Scientist: The target is a Lactococcin 972 family bacteriocin from Erysipelothrix, possibly one domain of it.
Target sequence: MKKNVIISCLLLTMMTGHISADSGWYNEGWSNIDFAGKACNSKTTVYSPNYEYIRTWVKMGNRRHTNTKYFPNEGDSVHTWIVGRFDQTCEYGVDADD
Starting antibody Fv, heavy (H:) then light (L:) chain, each numbered sequentially: VH: QVQLVQSGAEVKKPGSSVKVSCKASGGTFGGREVSWVRQAPGQGLEWMGRIDLILGFTNYAQKFQGRVTITADKSTSTAYMELSSLRSEDTAVYYCARLDIIRNPSGRHIAMDVWGQGTAVTVSS VL: DIQMTQSPSSLSASVGDRVTITCRASQSIERYLSWYQQKPGKAPKLLIYAASFLQSGVPSRFSGSGSGTDFTLTITSLQPEDFATYYCQQLYNDLRTFGQGTKVEIK

The two are predicted to dock like this:
Amino acid sequence: MKKNVIISCLLLTMMTGHISADSGWYNEGWSNIDFAGKACNSKTTVYSPNYEYIRTWVKMGNRRHTNTKYFPNEGDSVHTWIVGRFDQTCEYGVDADD
Amino acid sequence: QVQLVQSGAEVKKPGSSVKVSCKASGGTFGGREVSWVRQAPGQGLEWMGRIDLILGFTNYAQKFQGRVTITADKSTSTAYMELSSLRSEDTAVYYCARLDIIRNPSGRHIAMDVWGQGTAVTVSS
Amino acid sequence: DIQMTQSPSSLSASVGDRVTITCRASQSIERYLSWYQQKPGKAPKLLIYAASFLQSGVPSRFSGSGSGTDFTLTITSLQPEDFATYYCQQLYNDLRTFGQGTKVEIK
């Protein structure tokens, strides 16, 4: 069964996603300023060994980046990011299959 | 056993686009994703990008970001790679390959187990 | 991106020799590594998955080892049909990068 959860950026907006006992993962979404512009980050940490895969994703404008780990171990993390313009909104999320 | 059959060779002018198809013979792709990999004459394998077959997520190598588009059509069991703004250095053989889960006594693993035959693309004036 | 560096770039060996090819990742990829054989004019063929498991139909003279950053492909008794180029590939992240290849020539 797959779960899709959207979590708001912790630095700039109210969080719209949740960590629950049933999900077995925790996601951190954040943004920061660097020399190239605004960077949107998503990092998912796994607390359950039962997933076929865990995928973290970030979206900024029309661009979407993912990172996926198949058969993750407890404590594994996946991270991805996009750099774009200062006026673009970050969206974050997780796609998991157990 | 699934076979991946690619579209035929193409000759293109600089500045144009090419769209290569990759069709699973005898039904569906199976597996989890399709990657596109190219090989210029006398050179090694260069990974271009992938598409997830379930949810359609894509990732592209930075070198091709903005010029490559990878898609899949479930109804025809066909994946596509389109490369735009072609240059002579894009002359290469373009392969598709699927990623699937392999099970053995140690557990479950991923691998790119099935490859298409390749599509030669020549970019010349 | 994760860089994959193979060594050597090419080698020549006699039938019956033991051949060793190495692949180094720029960061840990655990065991998410595949090895491929490619003969001229043909698509690559999967030999080894998950660093050490032999794909169905691949001769037992092929073996893989390693984890983390350092990986080895070994051919224990080189045969004439093993003339080919060999590639490693990481599957640790979604940017499935290849090593540059190792050409094996039979004397």
Structures and rankings here are all computed by prediction; none of the binding is measured. The first candidate carries three changes: phenylalanine in place of H:Arg50, glycine in place of L:Tyr32 and serine in place of L:Asn93. What do the old residues touch, and how does it fare?

Colleague: H:Arg50, in CDR-H2, sits near target Arg55, positive beside positive. L:Tyr32, in CDR-L1, lies against target Lys69 and hydrogen-bonds to the backbone of target Tyr70. L:Asn93, in CDR-L3, only brushes target Asn67 and Thr68. The candidate ranks lower than the template, which stays as it is. Phenylalanine removes the like charge but makes only slight contact with Arg55, and glycine touches nothing steadily. Losing the tyrosine's contacts may be part of the cost, though three changes together can't be separated.

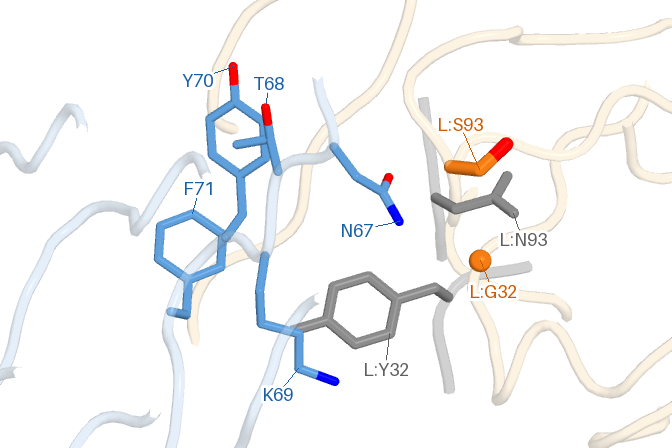
Close-up of glycine in place of L:Tyr32 and serine in place of L:Asn93, with target Asn67, Thr68, Lys69, Tyr70 and Phe71; old side chains are gray, new ones orange and target residues blue. Only one of the repeated predictions is pictured each time, with dashes for its possible hydrogen bonds; the text follows the consensus of the predictions, so the two can differ.

Scientist: Next, lysine in place of H:Arg108, valine in place of H:Ile110 and leucine in place of L:Tyr32. The two heavy-chain residues are in CDR-H3, with Arg108 against target Phe71 and Ile110 against target Tyr70. Does this trio help?

Colleague: It is expected to hurt, so the template is unchanged. Lysine and valine keep their predecessors' contacts, while leucine loses both of the tyrosine's. L:Asp94 also loses some of its hold on target Asn67 and Thr68. Leucine is greasy but has neither an aromatic ring nor a hydroxyl, which may matter here; the grouping leaves that open.

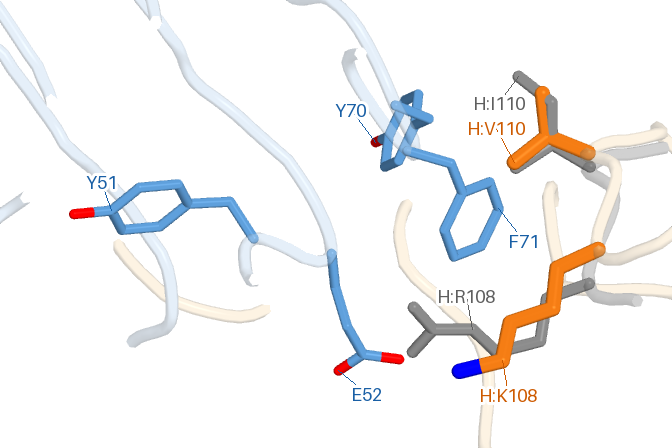
Close-up of lysine in place of H:Arg108 and valine in place of H:Ile110, with target Tyr51, Glu52, Tyr70 and Phe71.

Scientist: What about glutamine in place of L:Tyr32, with nothing else altered? It is polar, so it could still hydrogen-bond.

Colleague: The tyrosine has those same two partners to lose, Lys69 and the backbone of Tyr70. Predicted affinity is lower, and the template stands. Glutamine finds no steady contact with the target. This change is alone, so the drop belongs to position 32: polarity without the aromatic ring is apparently not enough.

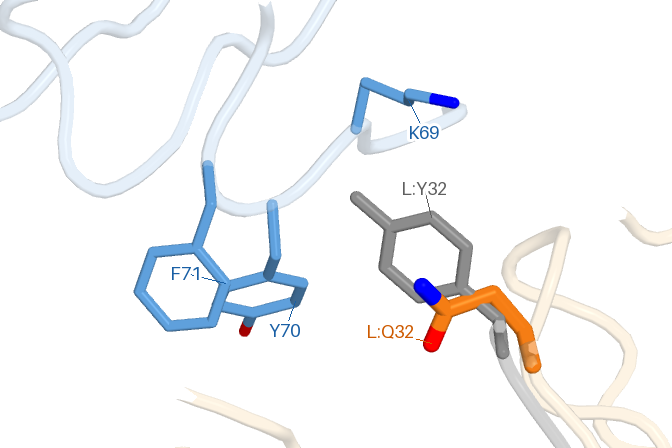
Close-up of glutamine in place of L:Tyr32, with target Lys69, Tyr70 and Phe71.

Scientist: Then a single change in CDR-H3: methionine in place of H:His109, which has only a glancing contact with target Phe71.

Colleague: The candidate ranks level with the template, which is kept. Methionine makes the same glancing contact. L:Asp94 loses its backbone hydrogen bond to target Asn67 in this model, without a visible penalty. A residue this marginal probably has little to gain or lose from a swap of similar size.

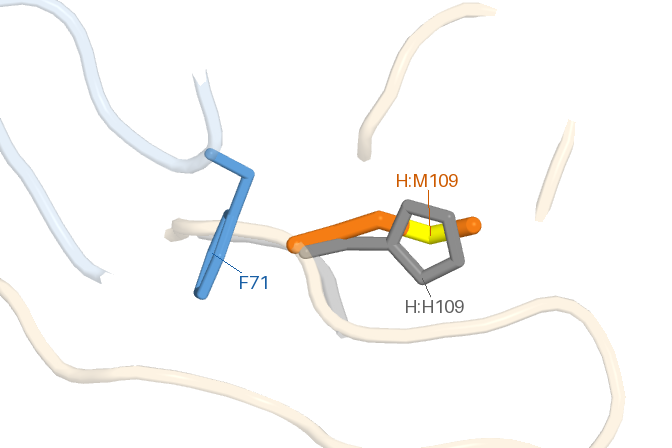
Close-up of methionine in place of H:His109, with target Phe71.

Scientist: The next candidate combines tryptophan in place of H:Phe57, tryptophan in place of L:Tyr32 and asparagine in place of L:Asp94. What is at stake?

Colleague: A good deal. H:Phe57, in CDR-H2, lies against target Arg55, Trp57, Arg64, Thr66 and Asp95. L:Asp94, in CDR-L3, hydrogen-bonds to target Thr66 and Thr68 and holds Asn67 as well. The trio is predicted to weaken binding severely, and the template remains. The model can't place this candidate reliably on the target, so there are no new contacts to read, and nothing shows which change is responsible.

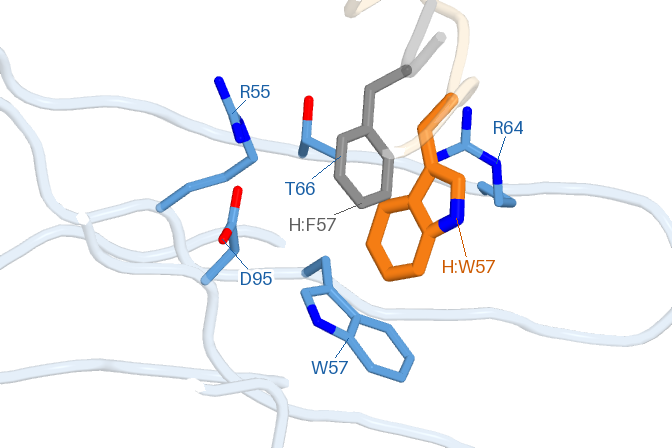
Close-up of tryptophan in place of H:Phe57, with target Arg55, Trp57, Arg64, Thr66 and Asp95.

Scientist: Now glutamine in place of L:Asn93, by itself. The asparagine only grazes Asn67 and Thr68, so does a longer side chain do better?

Colleague: It makes more contact, but its rank is about the same, and the template is retained. Glutamine hydrogen-bonds to target Asn67 and rests against it. An extra polar contact at this spot seems to add little, perhaps because L:Asp94 already engages Asn67.

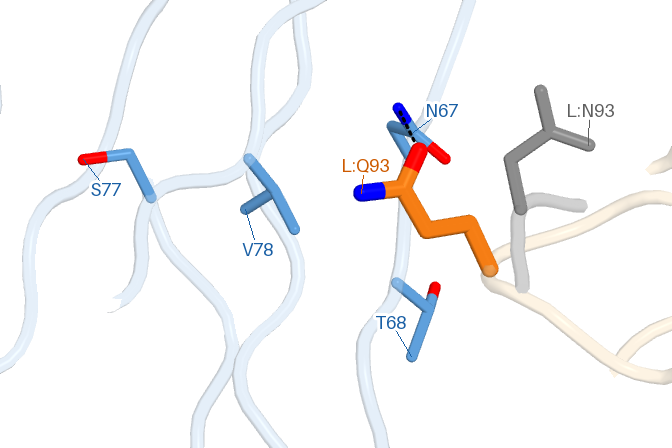
Close-up of glutamine in place of L:Asn93, with target Asn67, Thr68, Ser77 and Val78.

Scientist: Another trio, all in the heavy chain: tryptophan in place of H:Phe57, methionine in place of H:Asn59 and glycine in place of H:Ala111. What does the asparagine do beforehand?

Colleague: H:Asn59, in CDR-H2, hydrogen-bonds to target Thr66, both side chain and backbone. H:Ala111, in CDR-H3, has no steady contact. This candidate ranks far higher and becomes the new template. Tryptophan covers the same five residues as phenylalanine did, and methionine gives up the Thr66 bonds to lie against target His65. H:Glu33 gains a hydrogen bond to Tyr70, and H:Arg50 gains one to Thr66. A larger aromatic surface and a greasier neighbour plausibly help, but the three changes share the credit for now.

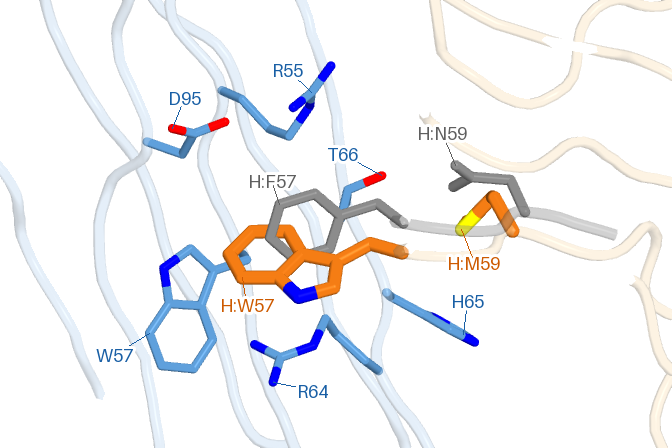
Close-up of tryptophan in place of H:Phe57 and methionine in place of H:Asn59, with target Arg55, Trp57, Arg64, His65, Thr66 and Asp95.

Scientist: From that template, glutamate in place of H:Leu55, phenylalanine in place of H:Trp57 and asparagine in place of H:Met59. Leu55, also in CDR-H2, rests against target Asp95. Where does this land?

Colleague: It ranks lower, so the template holds. Glutamate puts a negative charge beside the negative Asp95, which is likely unfavorable. Phenylalanine still reaches all five of the tryptophan's partners, and asparagine regains its bonds to Thr66, but the newer hydrogen bonds from H:Glu33 and H:Arg50 disappear. The shares of the three changes are unknown.

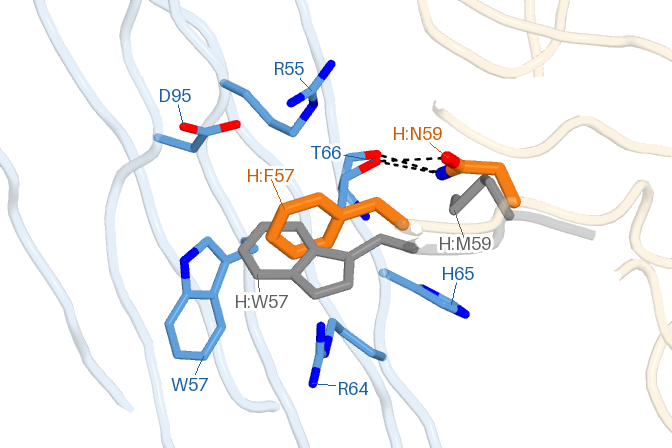
Close-up of phenylalanine in place of H:Trp57 and asparagine in place of H:Met59, with target Arg55, Trp57, Arg64, His65, Thr66 and Asp95.

Scientist: Consider alanine in place of H:Leu55, glycine in place of H:Trp57 and lysine in place of L:Tyr92. That last tyrosine is in CDR-L3, lightly touching target Asn67, Thr68 and Lys69.

Colleague: Predicted affinity is lower, and the template carries on. Glycine keeps only a trace of contact with Arg64, alanine little with Arg55 and Asp95, and lysine sits near target Lys69, like charge to like. New salt bridges appear elsewhere, including H:Glu33 with target Arg55, but they don't make up the difference. The loss of the large aromatic surface is a likely contributor, though not an isolated one.

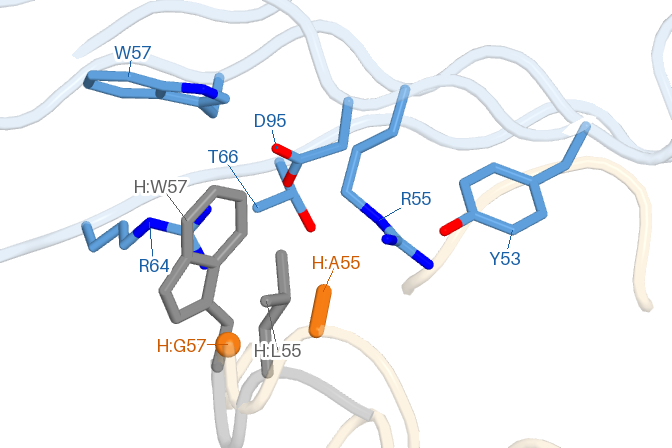
Close-up of glycine in place of H:Trp57 and alanine in place of H:Leu55, with target Tyr53, Arg55, Trp57, Arg64, Thr66 and Asp95.

Scientist: And phenylalanine in place of H:Trp57, asparagine in place of H:Met59 and phenylalanine in place of L:Tyr32? The light chain at least keeps its ring.

Colleague: It does, yet the candidate is expected to hurt, and the template is not replaced. L:Phe32 lies against Lys69 and Tyr70 but lacks the hydroxyl, and the hydrogen bond to Tyr70's backbone is gone. H:Phe57 loses Arg55 and Asp95 and picks up target Lys59, while H:Asn59 returns to Thr66. Smaller aromatic cover and a missing hydrogen bond both fit the drop; the trio can't rank them.

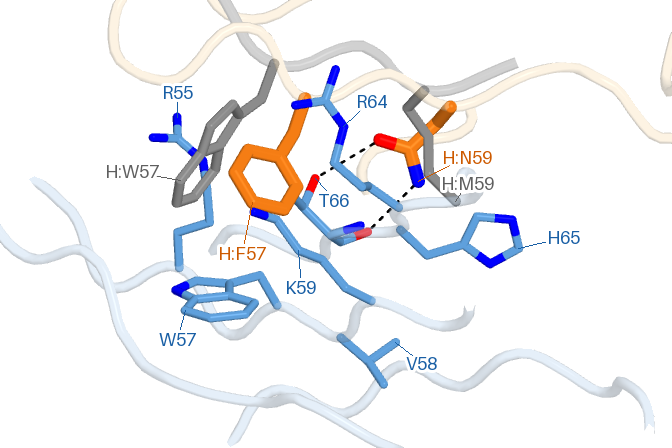
Close-up of phenylalanine in place of H:Trp57 and asparagine in place of H:Met59, with target Arg55, Trp57, Val58, Lys59, Arg64, His65 and Thr66.

Scientist: Next come tyrosine in place of H:Arg50, glycine in place of H:Leu99 and proline in place of H:His109. What do those residues do in the template?

Colleague: H:Arg50 hydrogen-bonds to Thr66 despite sitting near Arg55, H:Leu99 in CDR-H3 lies against Tyr70, and H:His109 grazes Phe71. The candidate ranks far lower, leaving the template in place. No dependable placement on the target comes out, so the new contacts can't be read. Glycine and proline both alter how a loop can bend, which may disturb CDR-H3, but no single change can be blamed.

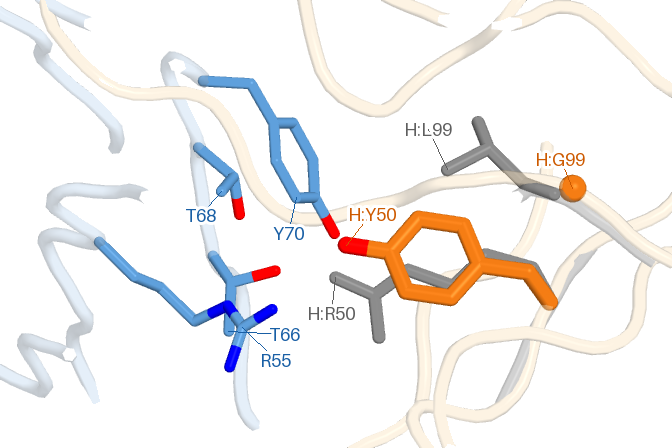
Close-up of tyrosine in place of H:Arg50 and glycine in place of H:Leu99, the candidate laid onto the earlier design's pose, with target Arg55, Thr66, Thr68 and Tyr70.

Scientist: Valine in place of H:Ile110 comes back, this time alone. Does trimming that residue against Tyr70 matter?

Colleague: Hardly: the ranking is about even, and the template stays. Valine still rests against Tyr70, although H:Ile101 loses its contact with target Glu52. Both side chains are branched and greasy, so the near-tie is unsurprising.

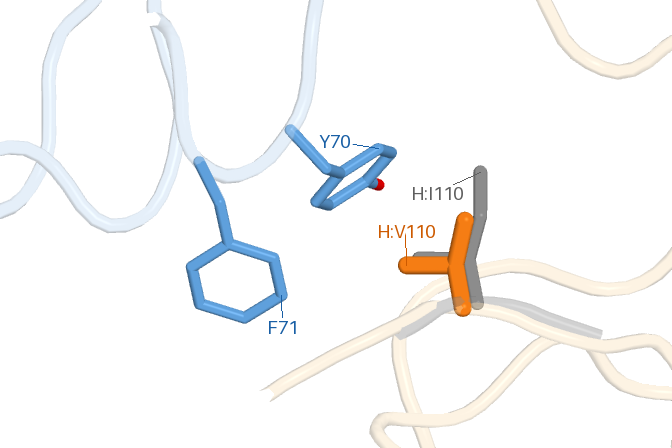
Close-up of valine in place of H:Ile110, with target Tyr70 and Phe71.

Scientist: Position 55 again, on its own: arginine in place of H:Leu55, which lies against Asp95.

Colleague: This one is predicted to strengthen binding, by a plain margin, and it becomes the template. H:Arg55 keeps the contact with Asp95 and adds a salt bridge to it. H:Ile54 also reaches target Tyr53, while H:Ile101 loses Glu52. Opposite charges are the likely reason.

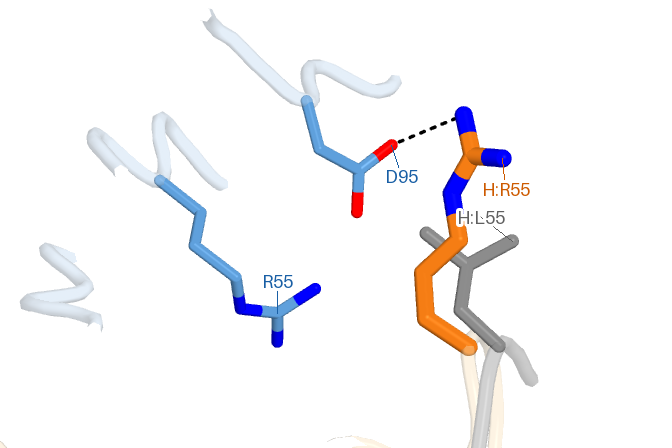
Close-up of arginine in place of H:Leu55, with target Arg55 and Asp95.

Scientist: Now histidine in place of H:Ile101, isoleucine in place of L:Glu30 and arginine in place of L:Tyr92. What do they replace?

Colleague: H:Ile101, in CDR-H3, lies against Tyr70 and Phe71. L:Glu30, in CDR-L1, forms a salt bridge with Lys69, though it also sits near the negative Asp76. L:Tyr92 touches Asn67, Thr68 and Lys69 lightly. The candidate ranks far lower, and the template is untouched. Its placement is too uncertain to give contacts. Isoleucine can't form the salt bridge to Lys69, which may contribute, but the changes aren't separated.

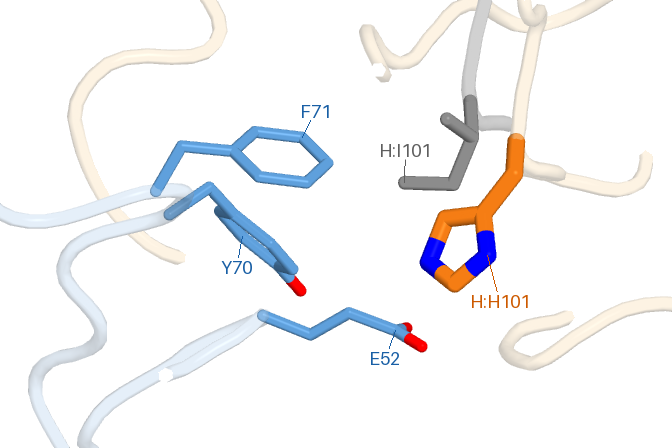
Close-up of histidine in place of H:Ile101, with target Glu52, Tyr70 and Phe71.

Scientist: Glycine in place of H:Arg108 removes a whole side chain from Phe71. What follows?

Colleague: Very little: predicted affinity is about the same, and the template is kept. Glycine scarcely meets Phe71, while H:Ile101 regains Glu52 and H:Arg103 forms a salt bridge with it. Those gains may offset the loss, or the arginine may simply count for little.

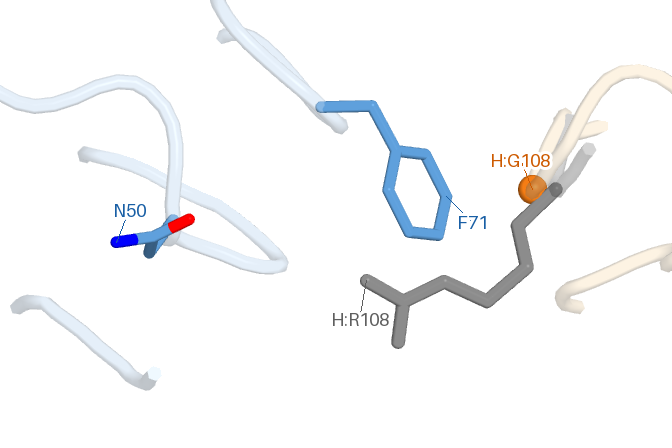
Close-up of glycine in place of H:Arg108, with target Asn50 and Phe71.

Scientist: Asparagine in place of H:Met59, alone this time. The methionine now rests against His65 and Thr66, and asparagine offers hydrogen bonds instead.

Colleague: It gets those bonds, to Thr66's side chain and backbone, and still ranks lower. The template stays. H:Glu33 also loses its hydrogen bond to Tyr70. So methionine is preferred here in its own right, probably because its greasy surface is worth more than asparagine's polar contacts.

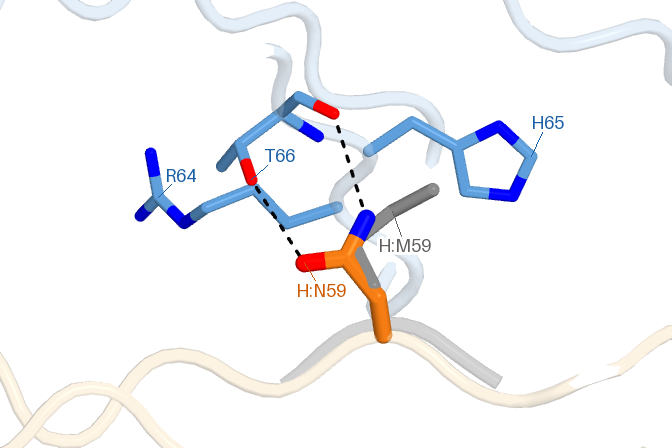
Close-up of asparagine in place of H:Met59, with target Arg64, His65 and Thr66.

Scientist: And serine in place of L:Asp94, also alone? The aspartate bonds to Thr66 and Thr68, to the backbones of Asn67 and Thr68, and its own backbone bonds to Asn67.

Colleague: The candidate ranks far lower, so the template is final. Serine keeps the backbone bond to Asn67 and a side-chain bond to the backbone of Thr68, but loses the rest, and H:Met59 comes away from Thr66. Serine is shorter and uncharged, which likely explains why it can't replace the aspartate.

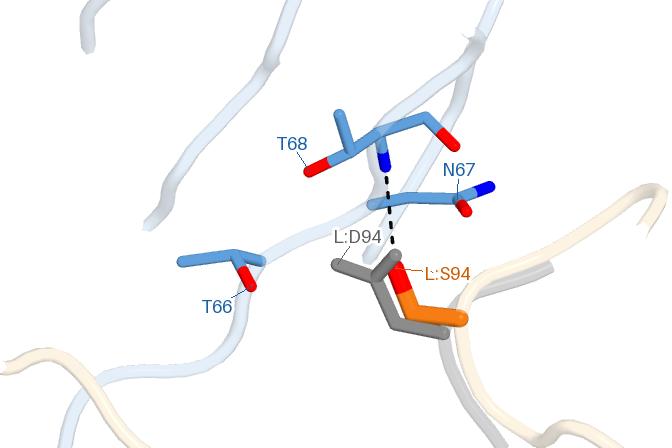
Close-up of serine in place of L:Asp94, with target Thr66, Asn67 and Thr68.

Scientist: So which design comes out on top?

Colleague: The one with arginine at H:55, tryptophan at H:57, methionine at H:59 and glycine at H:111. It ranks far higher than the start, with a confidently predicted interface.
Final sequence: VH: QVQLVQSGAEVKKPGSSVKVSCKASGGTFGGREVSWVRQAPGQGLEWMGRIDLIRGWTMYAQKFQGRVTITADKSTSTAYMELSSLRSEDTAVYYCARLDIIRNPSGRHIGMDVWGQGTAVTVSS VL: DIQMTQSPSSLSASVGDRVTITCRASQSIERYLSWYQQKPGKAPKLLIYAASFLQSGVPSRFSGSGSGTDFTLTITSLQPEDFATYYCQQLYNDLRTFGQGTKVEIK

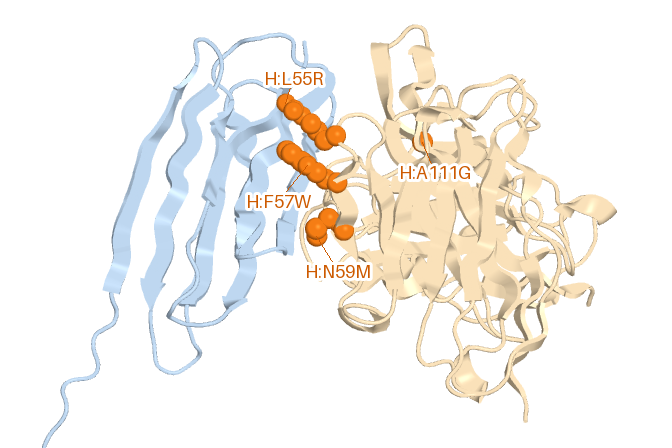
The whole final complex, target pale blue and binder pale orange, with side chains that differ from the start as orange spheres.

Scientist: What does this target want from a binder, then?

Colleague: The predictions favor a CDR-H2 that pairs broad, greasy cover with the right charge. At H:57 they favor a large aromatic over Arg55, Trp57, Arg64, Thr66 and Asp95; tryptophan looks best, though it is never tested alone. At H:59, methionine against His65 and Thr66 beats asparagine in a direct comparison. At H:55, arginine suits Asp95, and glutamate is best avoided. H:Asp52, never varied, is modelled in a salt bridge with target Arg55.

On the light chain, L:32 wants tyrosine, ring and hydroxyl together: every replacement comes in a lower-ranked candidate, and glutamine fails alone. L:94 wants aspartate, since serine alone costs a great deal. Keeping L:Glu30 near Lys69, and keeping positive charge away from L:92, both look sensible, but those changes only come in groups.

CDR-H3 is mixed. H:108, H:109 and H:110 tolerate the single changes tried, as does L:93, so they offer little leverage. H:Leu99 and H:Ile101 give greasy contact with Tyr70, and the candidates that replace them fall far, again in company. The broader lesson is that more hydrogen bonds don't guarantee a better predicted binder: what counts is whether the side chain suits the surface it meets.